# Antibody mutations against an Hpt domain-containing protein

The target is an Hpt domain-containing protein from Sulfurimonas: MNYLINLKDIADELDFDVEDVEMIMDSFMEESKSNLKQLKIAVESNDIEQITQSSHAIKGSASNILLNDITSAAKEIEDNTREGNSIDYMGKYIKLEKLLQGLIDEE

The starting antibody Fv, numbered sequentially along each chain: VH: EVQLQQSGPELVKPGASVKMSCKASGYIYKYATMNWVKQSHGKSLEWIGRIRLFDGKTFYNQKFKGKATLTVDKSSRTAHMELRSLTSADSALYFCVRKDGPSGSLQYYWGQGTTVTVSS VL: DILLTQSPAILSVSPGERVSFSCRASQSISKYLHWYQQRTNGSPRLVIKYASTLASGIPSRFSGSGSGTDFTLSINSVESEDIADYYCQQSDDRPRTFGGGTKLEIK

In silico complex, binder last:
Amino acid sequence: MNYLINLKDIADELDFDVEDVEMIMDSFMEESKSNLKQLKIAVESNDIEQITQSSHAIKGSASNILLNDITSAAKEIEDNTREGNSIDYMGKYIKLEKLLQGLIDEE
Amino acid sequence: EVQLQQSGPELVKPGASVKMSCKASGYIYKYATMNWVKQSHGKSLEWIGRIRLFDGKTFYNQKFKGKATLTVDKSSRTAHMELRSLTSADSALYFCVRKDGPSGSLQYYWGQGTTVTVSS
Amino acid sequence: DILLTQSPAILSVSPGERVSFSCRASQSISKYLHWYQQRTNGSPRLVIKYASTLASGIPSRFSGSGSGTDFTLSINSVESEDIADYYCQQSDDRPRTFGGGTKLEIK
């Protein structure tokens, strides 16, 4: 995958080789694609428990590789569901999807 | 908060080996690493190598290949460094250094150091 | 190995004075230069990361500047607690290396 973010900065912060970070990023993208699909389904069906679980999973994996914008967006969804708030979860999902898509150069 | 406790000082003879430990508490981060740094009497600092805690993968400064061996025991949350074929040049203060913390707030935590004295 | 040359070996200043520490790299290391403080009988403590970013818990009187080969650590009003040895360290290339240090003394 061709990433649009500076993997050397992440690698330096983690004390990893850039190659190792790229492998972790590849795994993150695969996992996040699955979790994002489950999040969309849960939002469409108003399944609050599944919205919480899917957003929690994305938050956890994004934070592990220092993807702060994605972490914050997923955290916002998770926190609102745990607080019982009625917000535009589809709008928040779309924002999160765009942030994840922004990590890669689609070719 | 991550805290690192290193094993006590070592007084050893030339040619011997020593194995020191660095025990962590408050482990949080999945991809934390343990690094080792040598500080010689003239206060110069040298990076020895690092070990990834989750899979044990190492990287060594070429200067220390064959001298130092890094290992980790996940069950006891303890990292070890073994120094072999000791000479007076190995007399130094050795730090373990861990990159850890809550996500988005990683920082280096330093142990108190282990003094190794190689006496003839 | 990338050589880091720190100068001078000793800085001797009065309390409240501004002081600057110099670190020069044998090749460009971009922003991948970090500064450490080590008090007598203490462990090193990160002060500045990535040339200019203040580390967590470090007073705002500390600042860092530079990129490429020339880097500066500054204290804008020295206090007695700042008496220490100061080291630069690079993470651009392996092995990671340290400078020889600069000792800060109070007159």

All structures, and all effects of mutations on binding, are computed rather than measured.

## Heavy CDR3 and its surroundings

Heavy Pro102Ile with heavy Leu106Ile is predicted to boost binding and becomes the parent sequence. Heavy Leu106 rests on target Leu66, whereas isoleucine also reaches target Glu13, perhaps because its branching suits the gap. Heavy position 102 makes no lasting contact either way, but could affect loop shape.

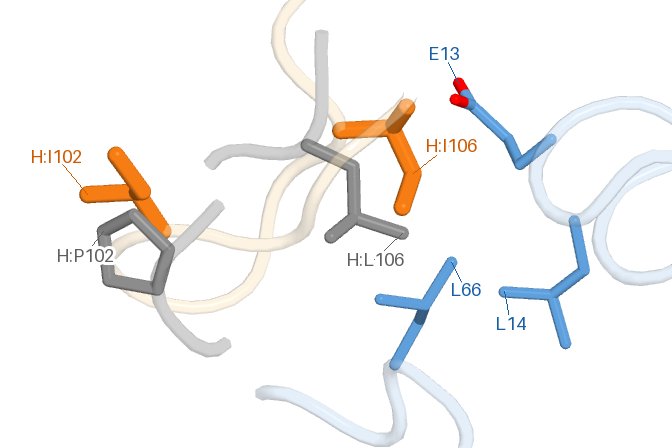
Heavy Leu106Ile and Pro102Ile with target Glu13, Leu14 and Leu66, showing old side chains in gray, new ones in orange and target residues in blue. Dashes in these pictures mark polar contacts in a single prediction; the description keeps to bonds found in a majority of the models.

Heavy Asn35Arg with heavy Gln107Glu ranks worse. The CDR1 arginine turns a hydrogen bond to target Asp15 into a salt bridge, while heavy position 107 stays off the target. These contacts do not explain the decline.

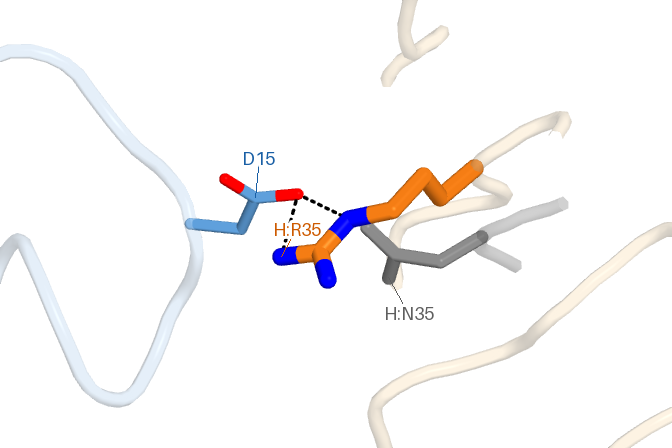
Heavy Asn35Arg with target Asp15.

Heavy Asp100Glu with heavy Ile106Leu is predicted to diminish binding. The restored leucine touches target Glu13 but loses Leu66, again suggesting that isoleucine spans them better. Neither acid at heavy position 100 engages the target.

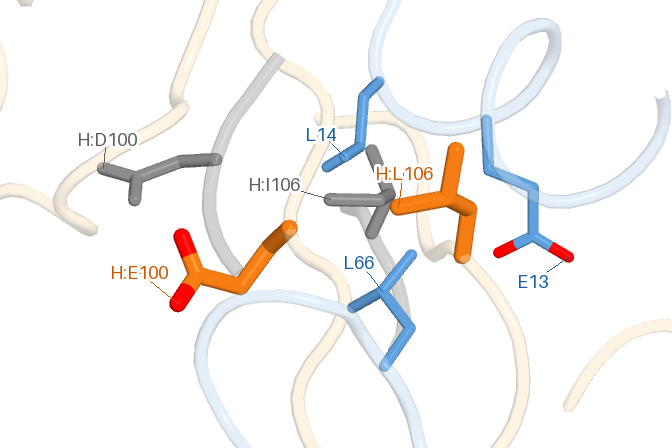
Heavy Ile106Leu and Asp100Glu with target Glu13, Leu14 and Leu66.

Heavy Gly101Asn with heavy Tyr108Asp is predicted to be beneficial, and both enter the parent sequence. Asparagine hydrogen-bonds to the backbone of target Ser63, where glycine made no contact; heavy position 108 has no stable partner before or after. Heavy Ile106 now also reaches target Leu14. These gains may offset the hydrogen bonds that heavy Thr33 and Asn35 lose with target Asp15.

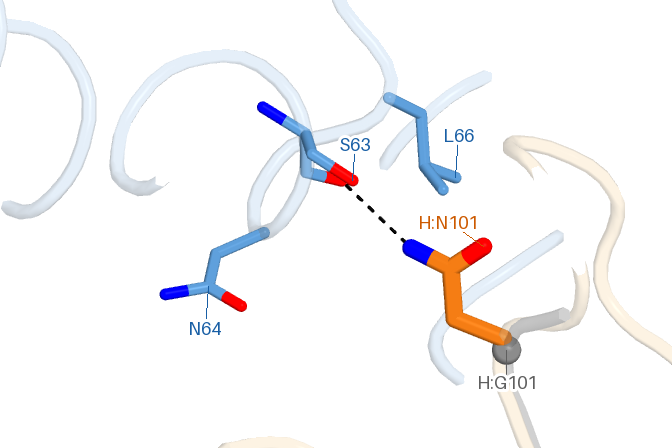
Heavy Gly101Asn with target Ser63, Asn64 and Leu66.

## Light CDR1 and the heavy-chain loops

The design with heavy Asn101Tyr and light Tyr32Lys is expected to be a weaker binder. Heavy Tyr101 trades the Ser63 backbone bond for packing on target Ser63 and Leu66 and a hydrogen bond to Asn68. Light Tyr32 lay against target Lys8 and Asp12 and hydrogen-bonded to Asp9. Lysine pairs with both acids but sits near target Lys8, and repulsion may erode the benefit.

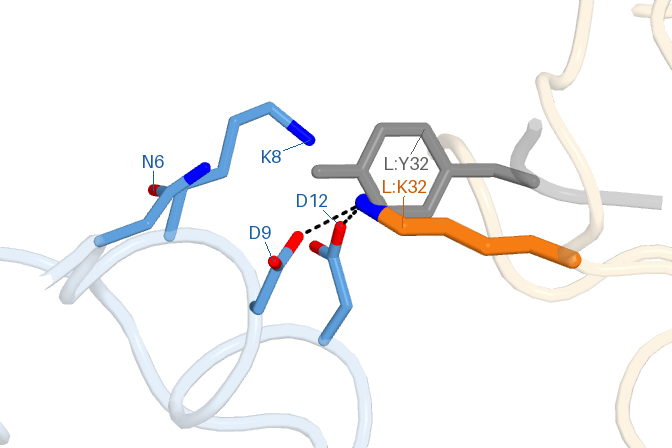
Light Tyr32Lys with target Lys8, Asp9 and Asp12.

Heavy Arg52His with light Tyr32Val ranks far worse. The CDR2 histidine still touches target Phe16 but, shorter and mostly uncharged, loses the salt bridge to Asp20. Valine gives up the tyrosine's contacts, and light Lys31, Tyr50 and Ser91 lose bonds to target Asp9 or Asp12, suggesting that the ring supports its neighbors.

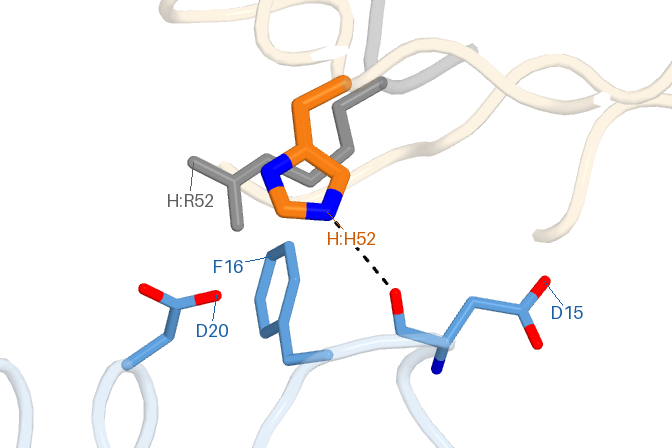
Heavy Arg52His with target Asp15, Phe16 and Asp20.

Heavy Tyr29Phe with heavy Gly104Glu is predicted to be deleterious. The CDR1 ring still lies on target Leu14 and Asn64, but without a hydroxyl it cannot bond to the Asn64 backbone, a plausible cost. Glutamate keeps glycine's backbone bond to target Asn68 and adds contact with Thr71.

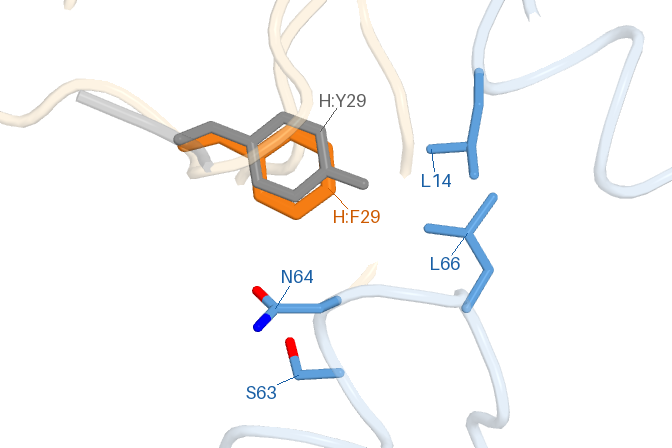
Heavy Tyr29Phe with target Leu14, Ser63, Asn64 and Leu66.

Predicted binding also falls with heavy Tyr31Phe and heavy Gly104Arg. Phenylalanine preserves the packing on target Phe16, Ile24 and Asn64. Arginine exchanges the backbone bond to target Asn68 for contacts with Asn68, Thr71 and Ser72. As in the previous design, heavy Ile106 leaves target Leu14, so replacing this glycine may distort CDR3.

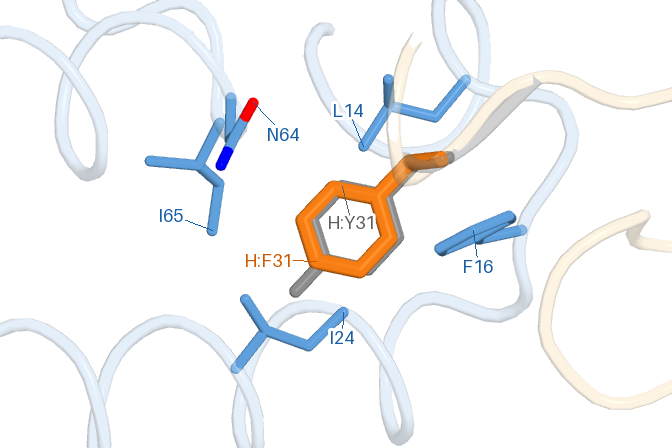
Heavy Tyr31Phe with target Leu14, Phe16, Ile24 and Asn64.

Heavy Phe54Leu with light Tyr32Gly is predicted to diminish binding sharply. The CDR2 leucine misses target Phe16, which the ring touched, and glycine leaves target Lys8, Asp9 and Asp12 without their tyrosine partner. The antibody shifts on the target, and either missing ring could be responsible.

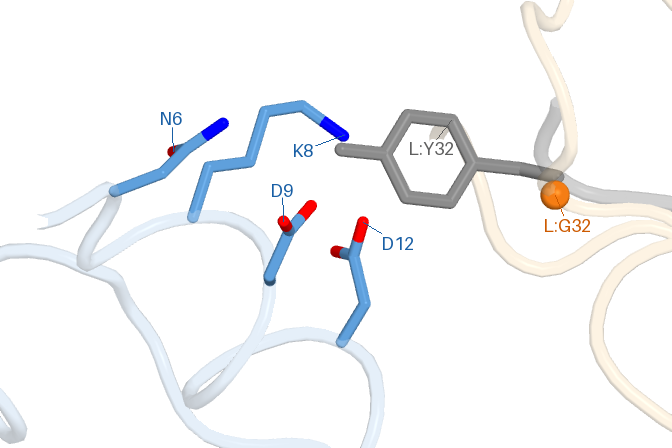
Light Tyr32Gly with target Lys8, Asp9 and Asp12.

## The light chain along the acidic helix

Light Tyr50Ile with light Ser91Ala ranks much worse. Both original hydroxyls, in CDR2 and CDR3, hydrogen-bond to target Asp12, and the tyrosine also bonds to Glu13. Isoleucine only packs on target Glu13, while alanine grazes Asp15. Losing these donors probably unsettles the interface: the antibody moves, and heavy Tyr29 loses its bond to target Asn64.

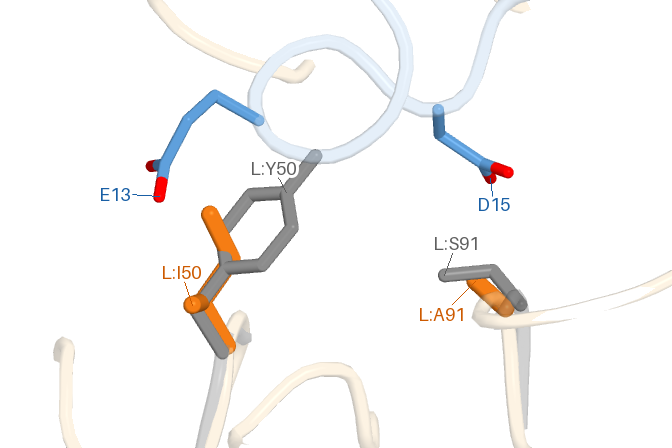
Light Tyr50Ile and Ser91Ala with target Glu13 and Asp15, the old binder overlaid on the new pose.

Light Tyr32Phe with light Asp92Met is expected to give a weaker binder. Phenylalanine stays on target Asp12 but loses Lys8 and the hydrogen bond to Asp9. Light Asp92 held target Lys8 through a salt bridge and a backbone bond, whereas methionine only brushes it. Nonpolar groups appear poorly suited to this charged surface.

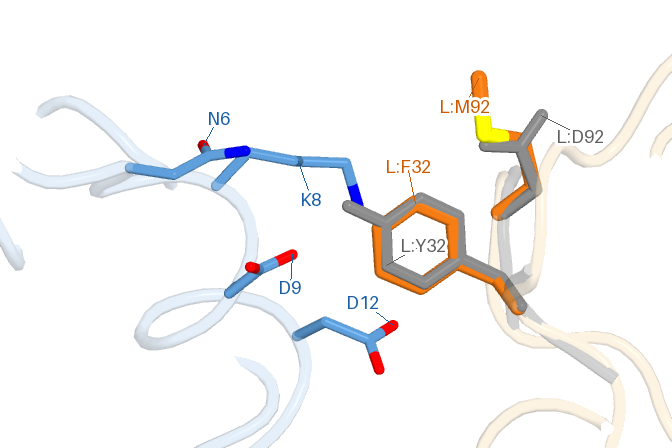
Light Tyr32Phe and Asp92Met with target Lys8, Asp9 and Asp12.

## Heavy CDR1 and CDR2

Heavy Tyr29Met with heavy Tyr31Trp is predicted to be strongly deleterious. Methionine merely skims target Leu14 and Asn64, forfeiting the ring's packing and hydrogen bond. Tryptophan keeps its predecessor's contacts and adds target Leu14, which seems insufficient compensation.

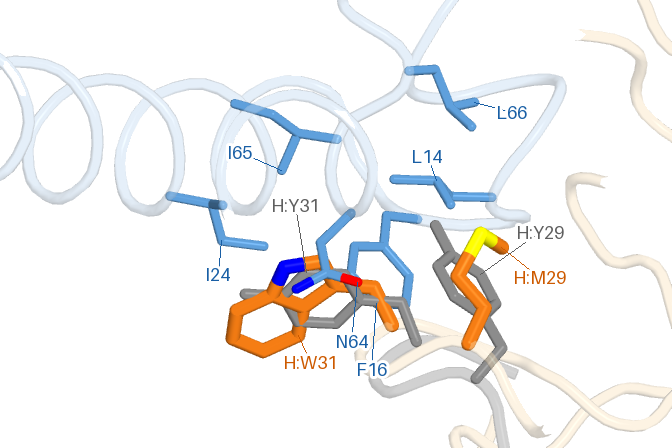
Heavy Tyr31Trp and Tyr29Met with target Leu14, Phe16, Ile24 and Asn64.

The design with heavy Tyr29Lys and light Asp92Leu is expected to be a much weaker binder. Lysine abandons target Leu14 and Asn64, and leucine cannot form the salt bridge to target Lys8. Heavy CDR3 also loses its bonds to target Ser63 and Asn68, so the disturbance appears to spread.

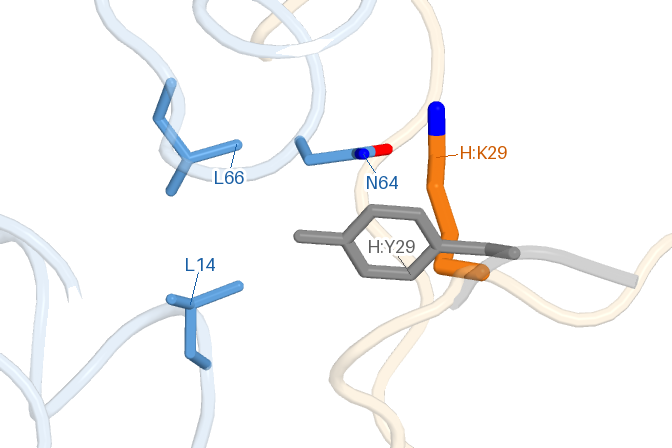
Heavy Tyr29Lys with target Leu14, Asn64 and Leu66.

Heavy Tyr31Ile with heavy Arg50Lys ranks far worse. In the parent sequence, the tyrosine covers target Phe16, Ile24 and Asn64, and the arginine lies against target Asp15 and bonds to its backbone. The new complex cannot be modelled reliably, leaving the cause unresolved.

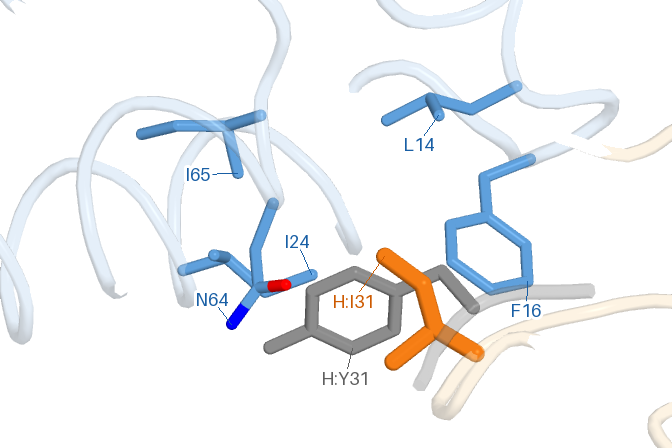
Heavy Tyr31Ile with target Phe16, Ile24 and Asn64.

Heavy Lys30Phe with heavy Arg52Leu is predicted to diminish binding. Phenylalanine loses the lysine's contact with target Asn64. Leucine still meets target Phe16 but, like histidine, supplies no salt bridge to Asp20.

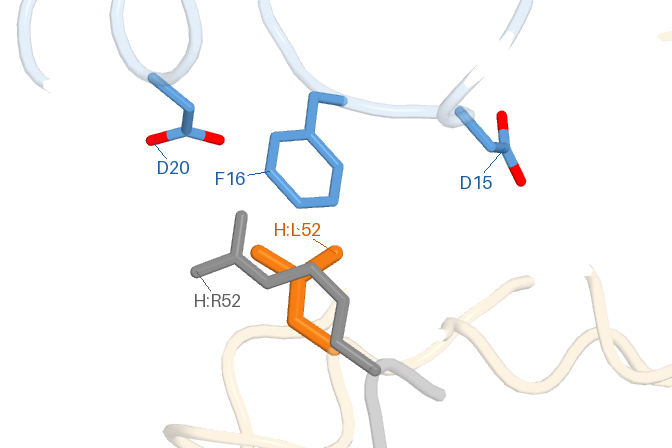
Heavy Arg52Leu with target Asp15, Phe16 and Asp20.

Predicted binding drops steeply with heavy Thr33Ile and heavy Arg52Gln. Isoleucine keeps threonine's contact with target Phe16 and adds Asp15, placing more hydrocarbon beside an acid. Glutamine retains target Phe16 but loses Asp20. Heavy Arg50 takes over that salt bridge, apparently without making up the loss.

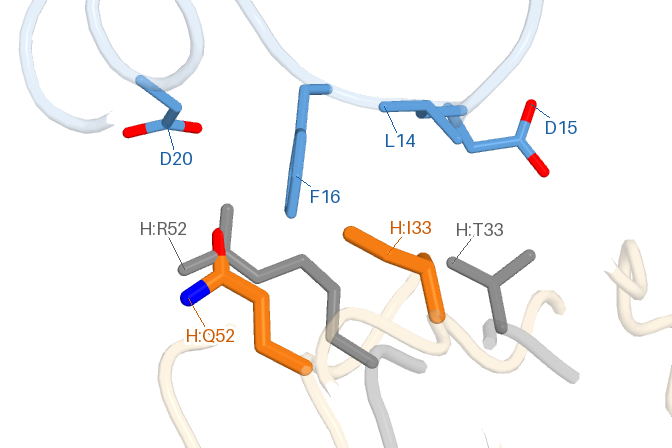
Heavy Thr33Ile and Arg52Gln with target Asp15, Phe16 and Asp20.

## The heavy chain near target Asp12 to Asp15

Heavy Asn35Arg with heavy Lys99Gly ranks better, and both mutations are kept. Arginine, like asparagine here, only grazes target Asp15, and glycine drops the CDR3 lysine's marginal contacts with target Asp12 and Glu13. Elsewhere, heavy Tyr31 gains target Leu14, and light Arg96 bonds to the backbone of target Asp12. Heavy Asn35Arg appeared earlier in a design that ranked worse. Removing the lysine may make room for it, but the partner mutation and parent sequence both differ.

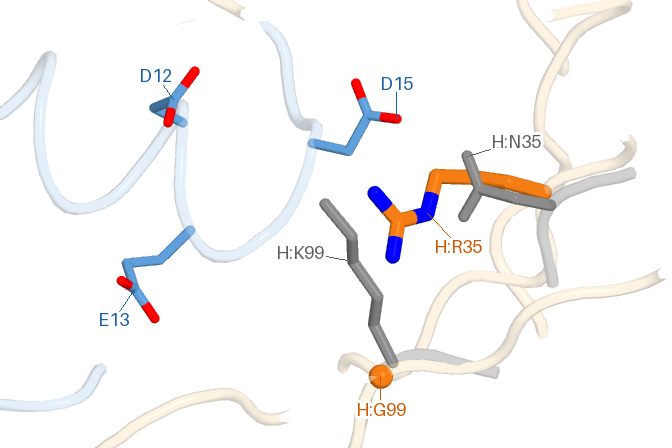
Heavy Asn35Arg and Lys99Gly with target Asp12, Glu13 and Asp15.

## What the target wants

The best design carries heavy Asn35Arg, Lys99Gly, Gly101Asn, Pro102Ile, Leu106Ile and Tyr108Asp, with the light chain unchanged. It ranks far better than the start, and its interface is predicted with confidence.

Final sequence: VH: EVQLQQSGPELVKPGASVKMSCKASGYIYKYATMRWVKQSHGKSLEWIGRIRLFDGKTFYNQKFKGKATLTVDKSSRTAHMELRSLTSADSALYFCVRGDNISGSIQDYWGQGTTVTVSS VL: DILLTQSPAILSVSPGERVSFSCRASQSISKYLHWYQQRTNGSPRLVIKYASTLASGIPSRFSGSGSGTDFTLSINSVESEDIADYYCQQSDDRPRTFGGGTKLEIK

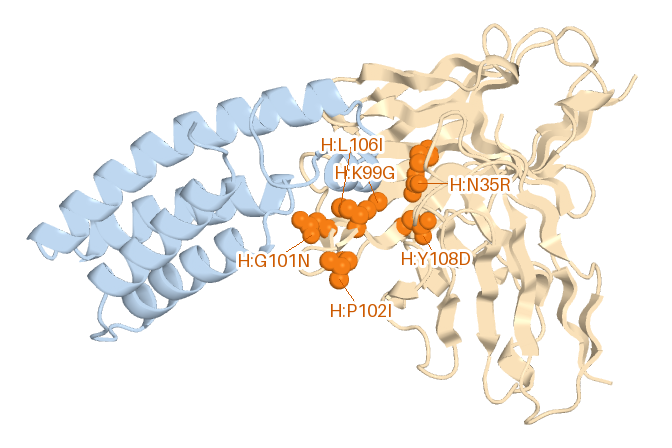
The final complex, with the target in pale blue, the binder in pale orange and side chains that differ from the start as orange spheres.

Because the mutations come in pairs, individual preferences are inferences. Along the target's acidic stretch, the predictions favor hydroxyls and positive charges. Light Tyr32, Tyr50 and Ser91 supply hydrogen bonds around target Asp9, Asp12 and Glu13. Light Lys31, Lys49, Arg94 and Arg96, with heavy Arg52 and Lys57, form salt bridges from target Asp9 through Asp20, and heavy Arg50 holds the backbone of target Asp15. Target Lys8 calls for the opposite charge, supplied by light Asp92.

Over target Leu14, Phe16, Ile24 and Asn64, the predictions favor aromatic rings at heavy positions 29, 31 and 54, including the hydroxyl of heavy Tyr29. In heavy CDR3, they favor isoleucine at 106 against target Leu14 and Leu66, asparagine at 101 for the backbone of target Ser63, and glycine at 104 beside target Asn68.

The predictions argue against removing the interface tyrosines' rings or hydroxyls, neutralizing heavy Arg52 or light Asp92, placing positive charge beside target Lys8, and enlarging heavy Gly104. A new salt bridge or extra packing does not by itself ensure better predicted binding.